A binder for this site on a bacterial ribonucleotide reductase N-terminal alpha domain-containing protein has to deal with two kinds of chemistry at once. Exposed aromatic and aliphatic side chains offer nonpolar surface to cover, but among them lie charged and polar groups that are costly to take out of water unless they receive a partner.

The target sequence is: MIANEVAKNWILLNNEIMIKHDDEFSLHKDKEAVRAYFLEYVNKNTVFFYTLKEKVDYLIENDYYIDFYQWFTFEQMEEVYNYVFAKKFRFQSFMAAFKFFQSYALRDDSGEKFLERYEDRVVAVALFLAREEGVQKAIEYAEIMINQEYQPATPTFLNAGKKRSGELVSCFLDEIW

The starting design, a 64-residue minibinder, is: MDVENKEVELDGKKYVATIFKRSISGKGPPLVFYFDEDDNYYEPPSAEDLDDKSKKILELALKQ

Co-folded model of the target and the binder:
């Protein structure tokens, strides 16, 4: 499978980095691994939404997300998205990026296309946690997550805000049983 | 392909641009993400309001 072959190449590159002791050399090789992973795998398997409203409506209407409109207006959700995306999050390592897209990012029903970036997962978790507390609390939760001051438990980061068991089946298939 | 990677040069600096040609609805202009020479990665938040640098990179990539 193409994803497995690409992952092997990036694991080998990352292992080369771990052998070298020069911090500047190691940082350069790690950035190369991240670049290759995005260019050759992640971006080619990413669904593009024209506007934020289109994305939110699509994810809710197709039962990828719970109905956040039960608690928030679009304008309130947009405020949280704008806050988080303004931080311009970057993965600190190849392994962090690889872990996110292999284990946490929401995929479509085919299991092949990504519907989320890291910022999307942060927003969805924040909205879920704050759903009975309001948009300002959602921003506070999003802030500590995007600044990496708080790491939600794995089941929370994986599942919060998602609606369907189809995502769970996709996770099992990716693990190759 | 709806997603292509292109090498471009802008103001003497090299970039690798990823062009997303068609949104899921088919609406709107293409989106561009790009890596600079130092492998810093830039993801404009929307195809709707690309900043000037992203617009220039997209234009250069589409001409190839």
């Amino acid at each position: 499978m193409i994803a497995n072959e690409v992952a092997k190449n990036w694991i080998l590159l990352n292992n080369e980095i771990m052998i070298k002791h020069d911090d500047e050399f190691s940082l350069h090789k790690d950035k190369e691994a991240v670049r290759a992973y995005f260019l050759e795998y992640v971006n080619k398997n990413t669904v593009f939404f024209y506007t934020l409203k289109e994305k939110v409506d699509y994810l809710i209407e197709n039962d990828y997300y719970i109905d956040f409109y039960q608690w928030f207006t679009f304008e309130q959700m947009e405020e949280v998205y704008n806050y988080v995306f303004a931080k311009k999050f970057r993965f600190q390592s190849f392994m962090a990026a690889f872990k996110f897209f292999q284990s946490y990012a929401l995929r479509d029903d085919s299991g092949e296309k990504f519907l989320e970036r890291y910022e999307d997962r942060v927003v969805a978790v924040a909205l879920f946690l704050a759903r009975e507390e309001g948009v300002q609390k959602a921003i506070e939760y999003a802030e500590i997550m995007i600044n990496q001051e708080y790491q939600p438990a794995t089941p929370t980061f994986l599942n919060a805000g998602k609606k369907r068991s189809g995502e769970l089946v996709s996770c099992f298939l990716d693990e190759i049983w | 392909m709806d997603v292509e990677n292109k090498e471009v040069e802008l103001d003497g600096k090299k970039y690798v641009a990823t062009i997303f040609k068609r949104s899921i609805s088919g609406k709107g202009p293409p989106l561009v993400f790009y890596f600079d020479e130092d492998d810093n990665y830039y993801e404009p938040p929307s195809a709707e309001d690309l900043d000037d640098k992203s617009k220039k990179i997209l234009e250069l990539a589409l001409k190839q």

All structures and binding effects described here are computed, and experiments would be needed to confirm them.

In the starting complex, the binder's strands lie against a helical stretch of the target bearing Arg35, Phe38, Leu39 and Asn43. Binder loops meet a target loop containing Phe48, Phe49 and Tyr50, and reach the nearby Glu54. Each candidate makes one substitution in the parent sequence, meaning the best design so far, and is compared with it.

The first candidate, Glu48Met, is more likely to bind than the starting design, by the model. This binder loop position rests against the target's Tyr50 both before and after the substitution. Methionine's flexible, uncharged side chain probably suits the aromatic ring better than a carboxylate that prefers water. The binder's Lys27 also settles against Tyr50, while its Pro29 moves off. Met48 is carried into the parent sequence.

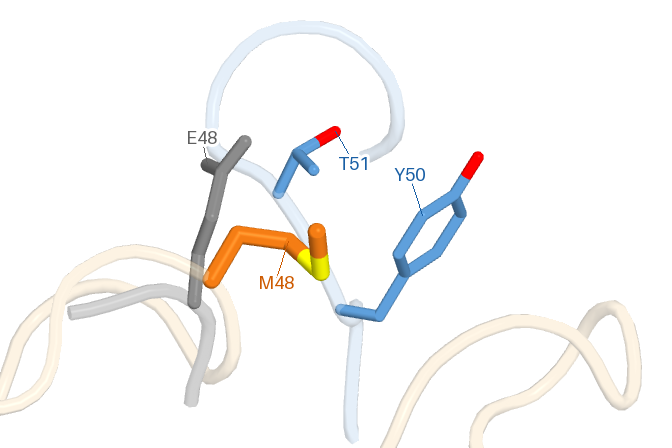
Glu48Met beside the target's Tyr50 and Thr51, with the old side chain in gray, the new one in orange and target residues in blue. Each close-up shows one of several predicted models, with close polar atoms joined by dashes; the text counts only contacts that most of the models share.

Pro30Ala lowers the modelled likelihood of binding. The proline, in a binder loop, only grazes the target's Phe48, whereas alanine lies against Tyr50. Contacts shift elsewhere too: some form, but the binder's Phe20 leaves the target's Asn43 and Thr46, and its Ser23 trades the target's Phe48 for Phe49. Because proline restricts the backbone, its value may lie in shaping the loop for its neighbors. The proline stays.

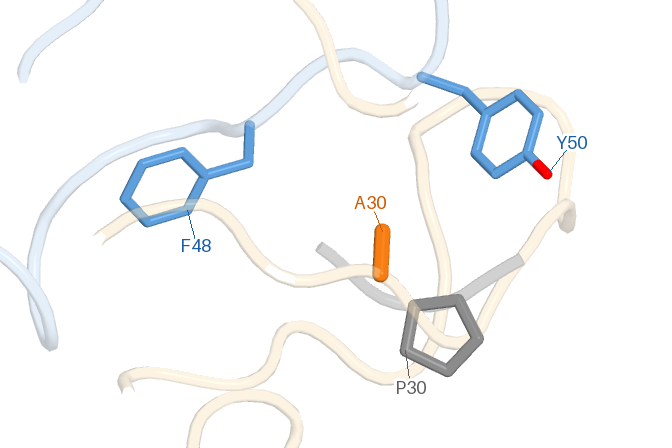
Pro30Ala with the target's Phe48 and Tyr50.

With Ser25Tyr, the model finds binding far less likely. The small hydroxyl of this binder loop serine forms a hydrogen bond with the target's Glu54. Tyrosine also has a hydroxyl, but carries it at the end of a long, rigid side chain, and merely packs against the glutamate. The likely cost is that a carboxylate loses its partner and gains a bulky neighbor. The binder's Lys27 and Ala47 also lose their packing on the target's aromatic loop.

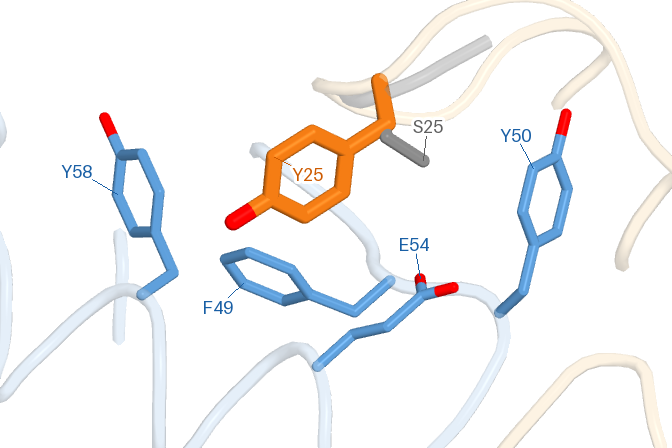
Ser25Tyr among the target's Phe49, Tyr50, Glu54 and Tyr58.

Asn5Lys, in the binder's first strand, is also far less likely to bind, by the model. Asparagine packs against the target's Leu39 and hydrogen-bonds to its backbone, a task suited to a short, neutral amide. The lysine candidate cannot be placed on the target with any confidence, so its contacts are unknown. A longer, charged side chain may be unable to reproduce that close fit.

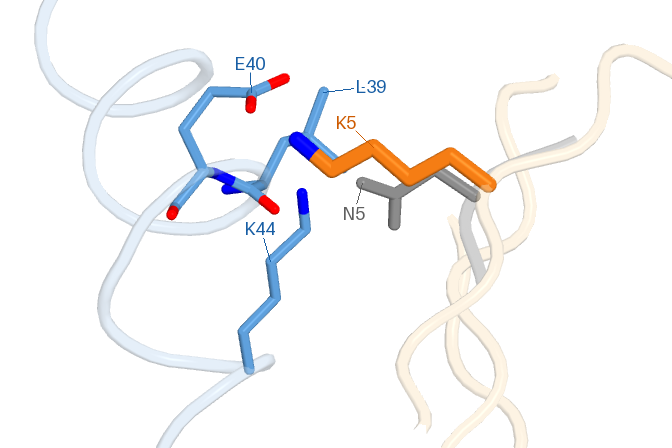
Asn5Lys laid onto the earlier design's pose, near the target's Leu39, Glu40 and Lys44.

Returning to position 25, Ser25Glu sharply reduces the predicted chance of binding. The hydrogen bond to the target's Glu54 gives way to a close approach of negative charges, and the binder's Lys27 again leaves the target's Tyr50. Repulsion plausibly adds to the penalty, but cannot explain the tyrosine result. What both substitutions remove is a small donor at the right distance from Glu54, so serine is retained.

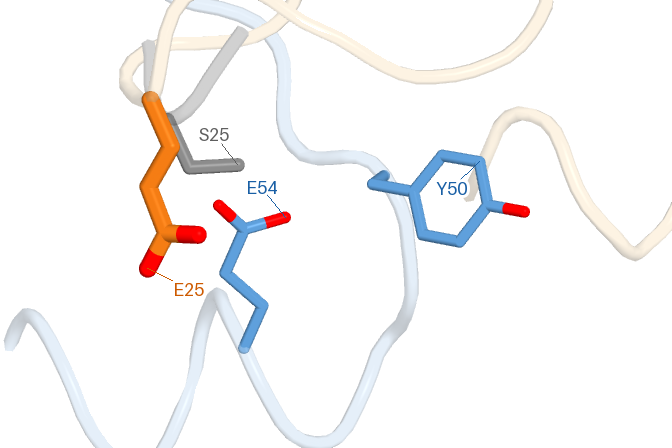
Ser25Glu next to the target's Tyr50 and Glu54.

The model judges Lys27Asn much less likely to bind. In the parent sequence, this binder loop lysine lies against the target's Tyr50, which the shorter asparagine scarcely reaches. Lysine has a run of methylene groups that can cover an aromatic ring while its charged tip stays in water, and losing that reach is a reasonable explanation.

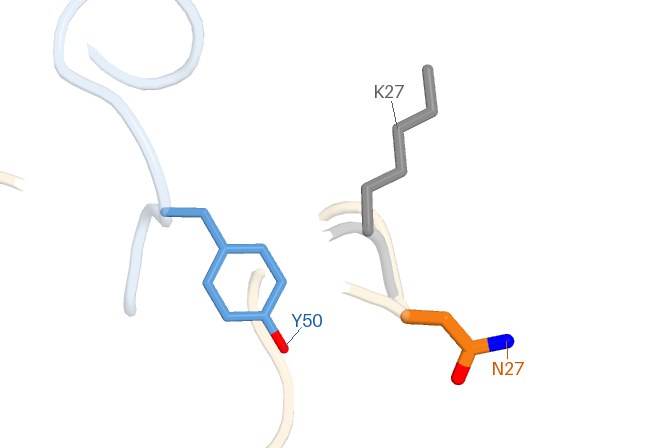
Lys27Asn and the target's Tyr50.

Phe35His, in the binder's third strand, makes binding far less likely in the model. Phenylalanine packs against the target's Arg35, Phe38 and Leu39. Histidine keeps the contacts with Arg35 and Leu39 but loses Phe38. Although still aromatic, its ring is smaller and more polar, and it appears to be a poor match for this largely nonpolar patch of helix.

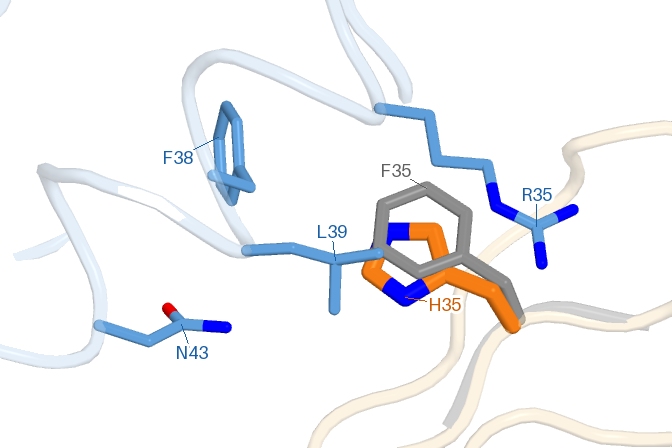
Phe35His facing the target's Arg35, Phe38, Leu39 and Asn43.

On the same strand, Phe33Leu gives a candidate that is less likely to bind, by the model. The phenyl ring lies against the target's Arg117, whereas leucine only brushes that residue and Asn43. Leucine preserves hydrophobicity, but lacks the reach and flat face that probably help phenylalanine lie along an arginine. Phe33 remains.

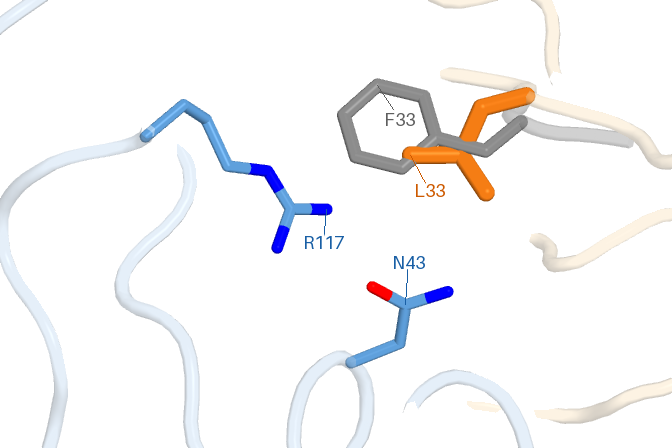
Phe33Leu near the target's Asn43 and Arg117.

For Val3Asn, the computed likelihood of binding falls. Valine, in the binder's first strand, packs against the target's Lys44, and asparagine exchanges that contact for a hydrogen bond to the backbone of the target's Asn43. Meanwhile the binder's Phe20 and Ala47 lose contact with the target's Thr46 and Phe48, respectively. The new bond may not repay the lost packing, since an amide already bonds well to water. Valine is also generally better suited to a strand.

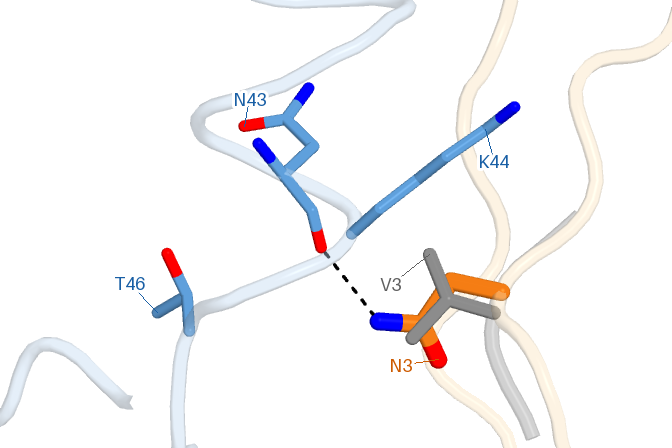
Val3Asn with the target's Asn43, Lys44 and Thr46.

Ala47Gln is much less likely to bind, according to the model. In the parent sequence, this binder loop alanine sits against the target's Phe48 and makes a backbone-to-backbone hydrogen bond with Tyr50. Glutamine keeps neither interaction and meets the target's Leu52 instead, while the binder's Lys27 loses Tyr50. The pattern suggests that a small side chain lets the two backbones approach closely, and that a larger one forces a different arrangement.

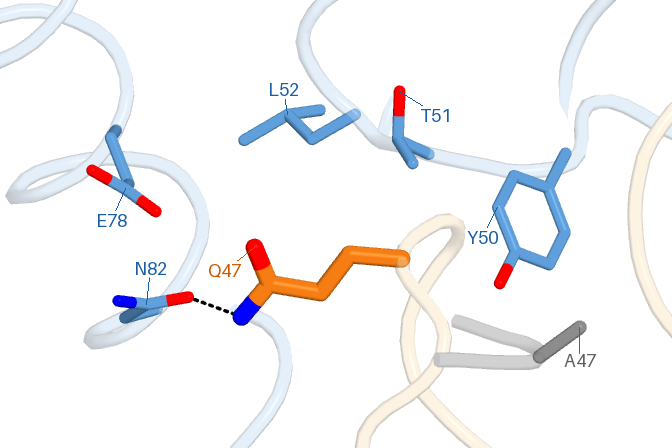
Ala47Gln, with the old binder laid onto the new pose, shown with the target's Tyr50, Thr51, Leu52, Glu78 and Asn82.

Phe35Gln brings a steep drop in the modelled chance of binding. Glutamine still touches the target's Arg35, but gives up both Phe38 and Leu39. Like histidine, it is more polar than phenylalanine and fails to cover Phe38. Together these candidates suggest that binder position 35 needs a large nonpolar side chain, and that contact with the arginine alone is insufficient.

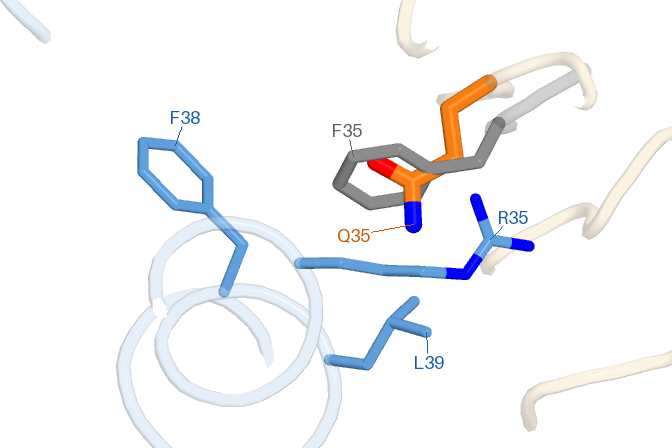
Phe35Gln facing the target's Arg35, Phe38 and Leu39.

Asp39Gln, in the binder's fourth strand, is more likely to bind, by the model. Aspartate packs against the target's Lys31 and forms a salt bridge with Arg35. Glutamine keeps the packing and meets the arginine with a neutral hydrogen bond. The contacts alone do not explain why this is preferred. One possibility is that the longer amide reaches Arg35 more comfortably and costs less to remove from water than a carboxylate. Gln39 joins Met48 in the parent sequence.

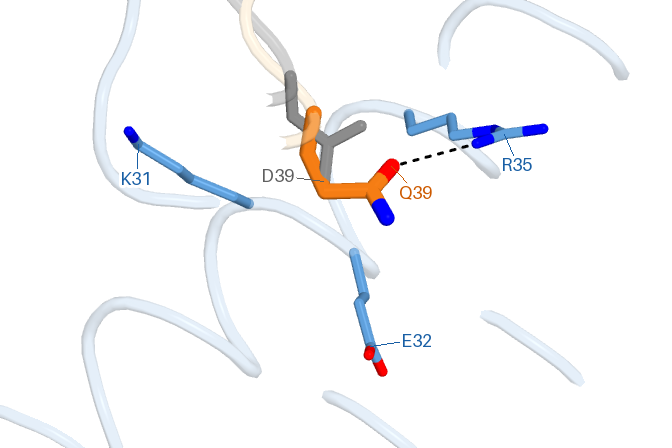
Asp39Gln beside the target's Lys31, Glu32 and Arg35.

Ser46Thr leaves the binder far less likely to bind in the model. The serine, in a binder loop, has only a glancing contact with the target's Tyr50. Threonine hydrogen-bonds to that residue's backbone and packs against Thr51 and Leu52, though the binder's Asn40 loses its hydrogen bond to the target's Lys31. The richer local contacts do not account for the outcome. Threonine's branched side chain might strain the loop, and the parent sequence keeps its serine.

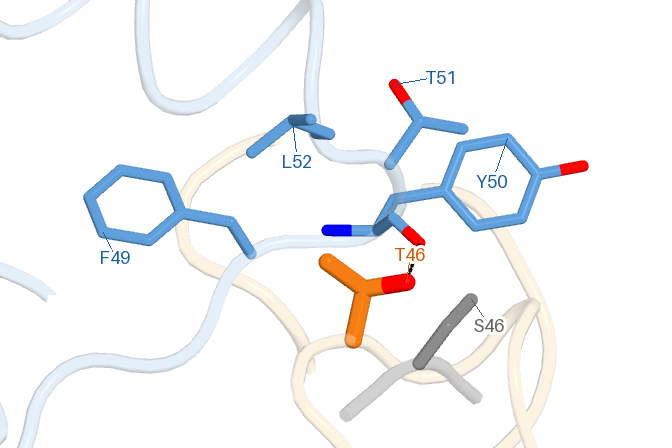
Ser46Thr along the target's Phe49, Tyr50, Thr51 and Leu52.

By the model, Tyr42His is likewise far less likely to bind. This tyrosine in the binder's fourth strand hardly meets the target's Arg90, whereas histidine forms a hydrogen bond with it, and further contacts appear nearby. The interface offers no clear reason for the decline. Tyrosine may instead be supporting the binder's own fold, as aromatic residues in strands often do.

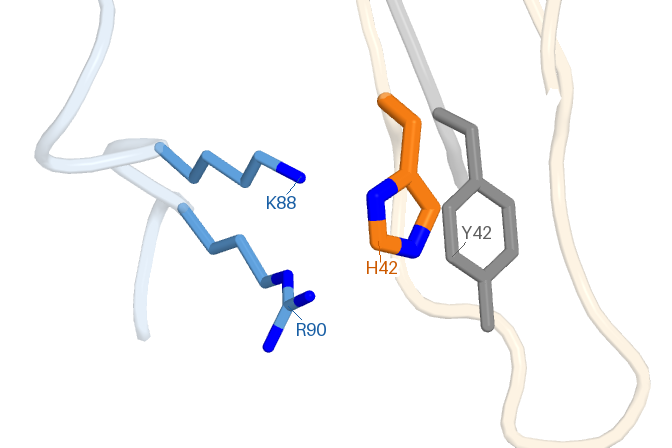
Tyr42His near the target's Lys88 and Arg90.

Glu43Lys reverses a charge in a binder loop and makes predicted binding much less likely. Glutamate forms a salt bridge with the target's Arg117 while lying close to the like-charged Glu119. Lysine inverts the arrangement, pairing with Glu119 and pressing its positive charge close to Arg117. It adds hydrogen bonds involving the target's Arg117 and Phe89 backbone, but the binder's Asn40 and Tyr41 lose their hydrogen bond to the target's Lys31 and packing on Arg90, respectively. Pairing with Arg117 appears to matter more than relieving the repulsion from Glu119.

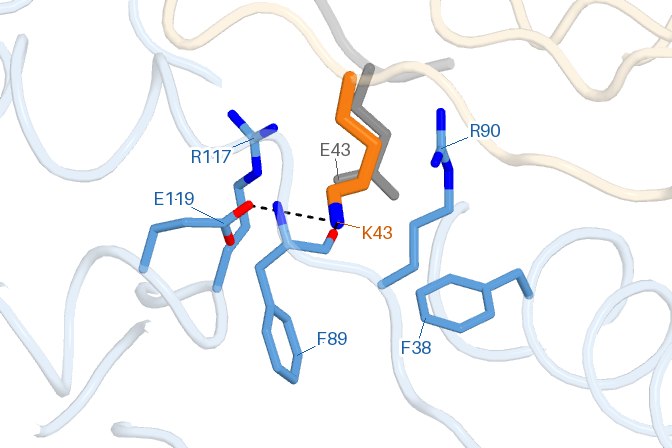
Glu43Lys among the target's Phe38, Phe89, Arg90, Arg117 and Glu119.

The best design overall is therefore Glu48Met + Asp39Gln. By the model, it is far more likely to bind than the starting design, and its interface is predicted with confidence.

Its sequence is: MDVENKEVELDGKKYVATIFKRSISGKGPPLVFYFDEDQNYYEPPSAMDLDDKSKKILELALKQ

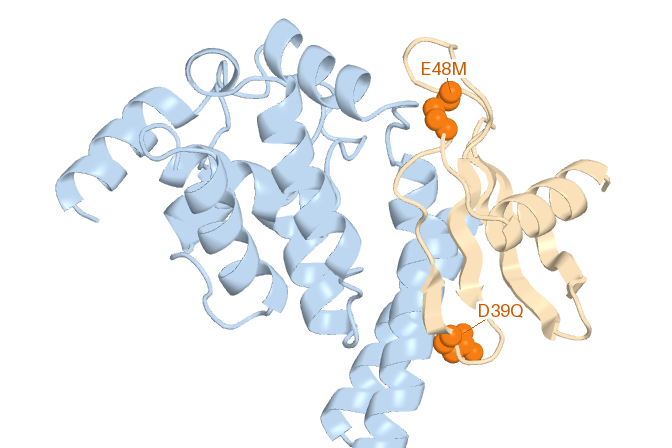
The final complex, with the target in pale blue, the binder in pale orange and the substituted side chains, Gln39 and Met48, as orange spheres.

The predictions favor a binder that covers the target's helical patch and its aromatic loop together. At the patch around the target's Phe38 and Leu39, they favor a large nonpolar ring at binder position 35, with Asn5 bonding to the target backbone and Val3 resting on the target's Lys44. At the loop, the target's Tyr50 is best met by long side chains with nonpolar surface, such as the binder's Lys27 and Met48, while position 47 stays small. The binder's Phe20, Ile24 and Leu31 also pack along this loop, and its Tyr41 meets the target's Phe38 and Arg90, although these positions are not varied here.

For the target's charged groups, the preferred partners are a small hydroxyl at binder position 25 for Glu54, a neutral amide at 39 for Arg35, and a carboxylate at 43 for Arg117. The predictions also favor keeping the binder's Pro30, Phe33, Tyr42 and Ser46, though none is a prominent contact in the final complex. They weigh against polar replacements at position 35, bulk at 25 or 47, lysine at 5, and like charges beside the target's Glu54 or Arg117. An extra hydrogen bond is not by itself a reason to accept a substitution, particularly when existing packing is lost with it.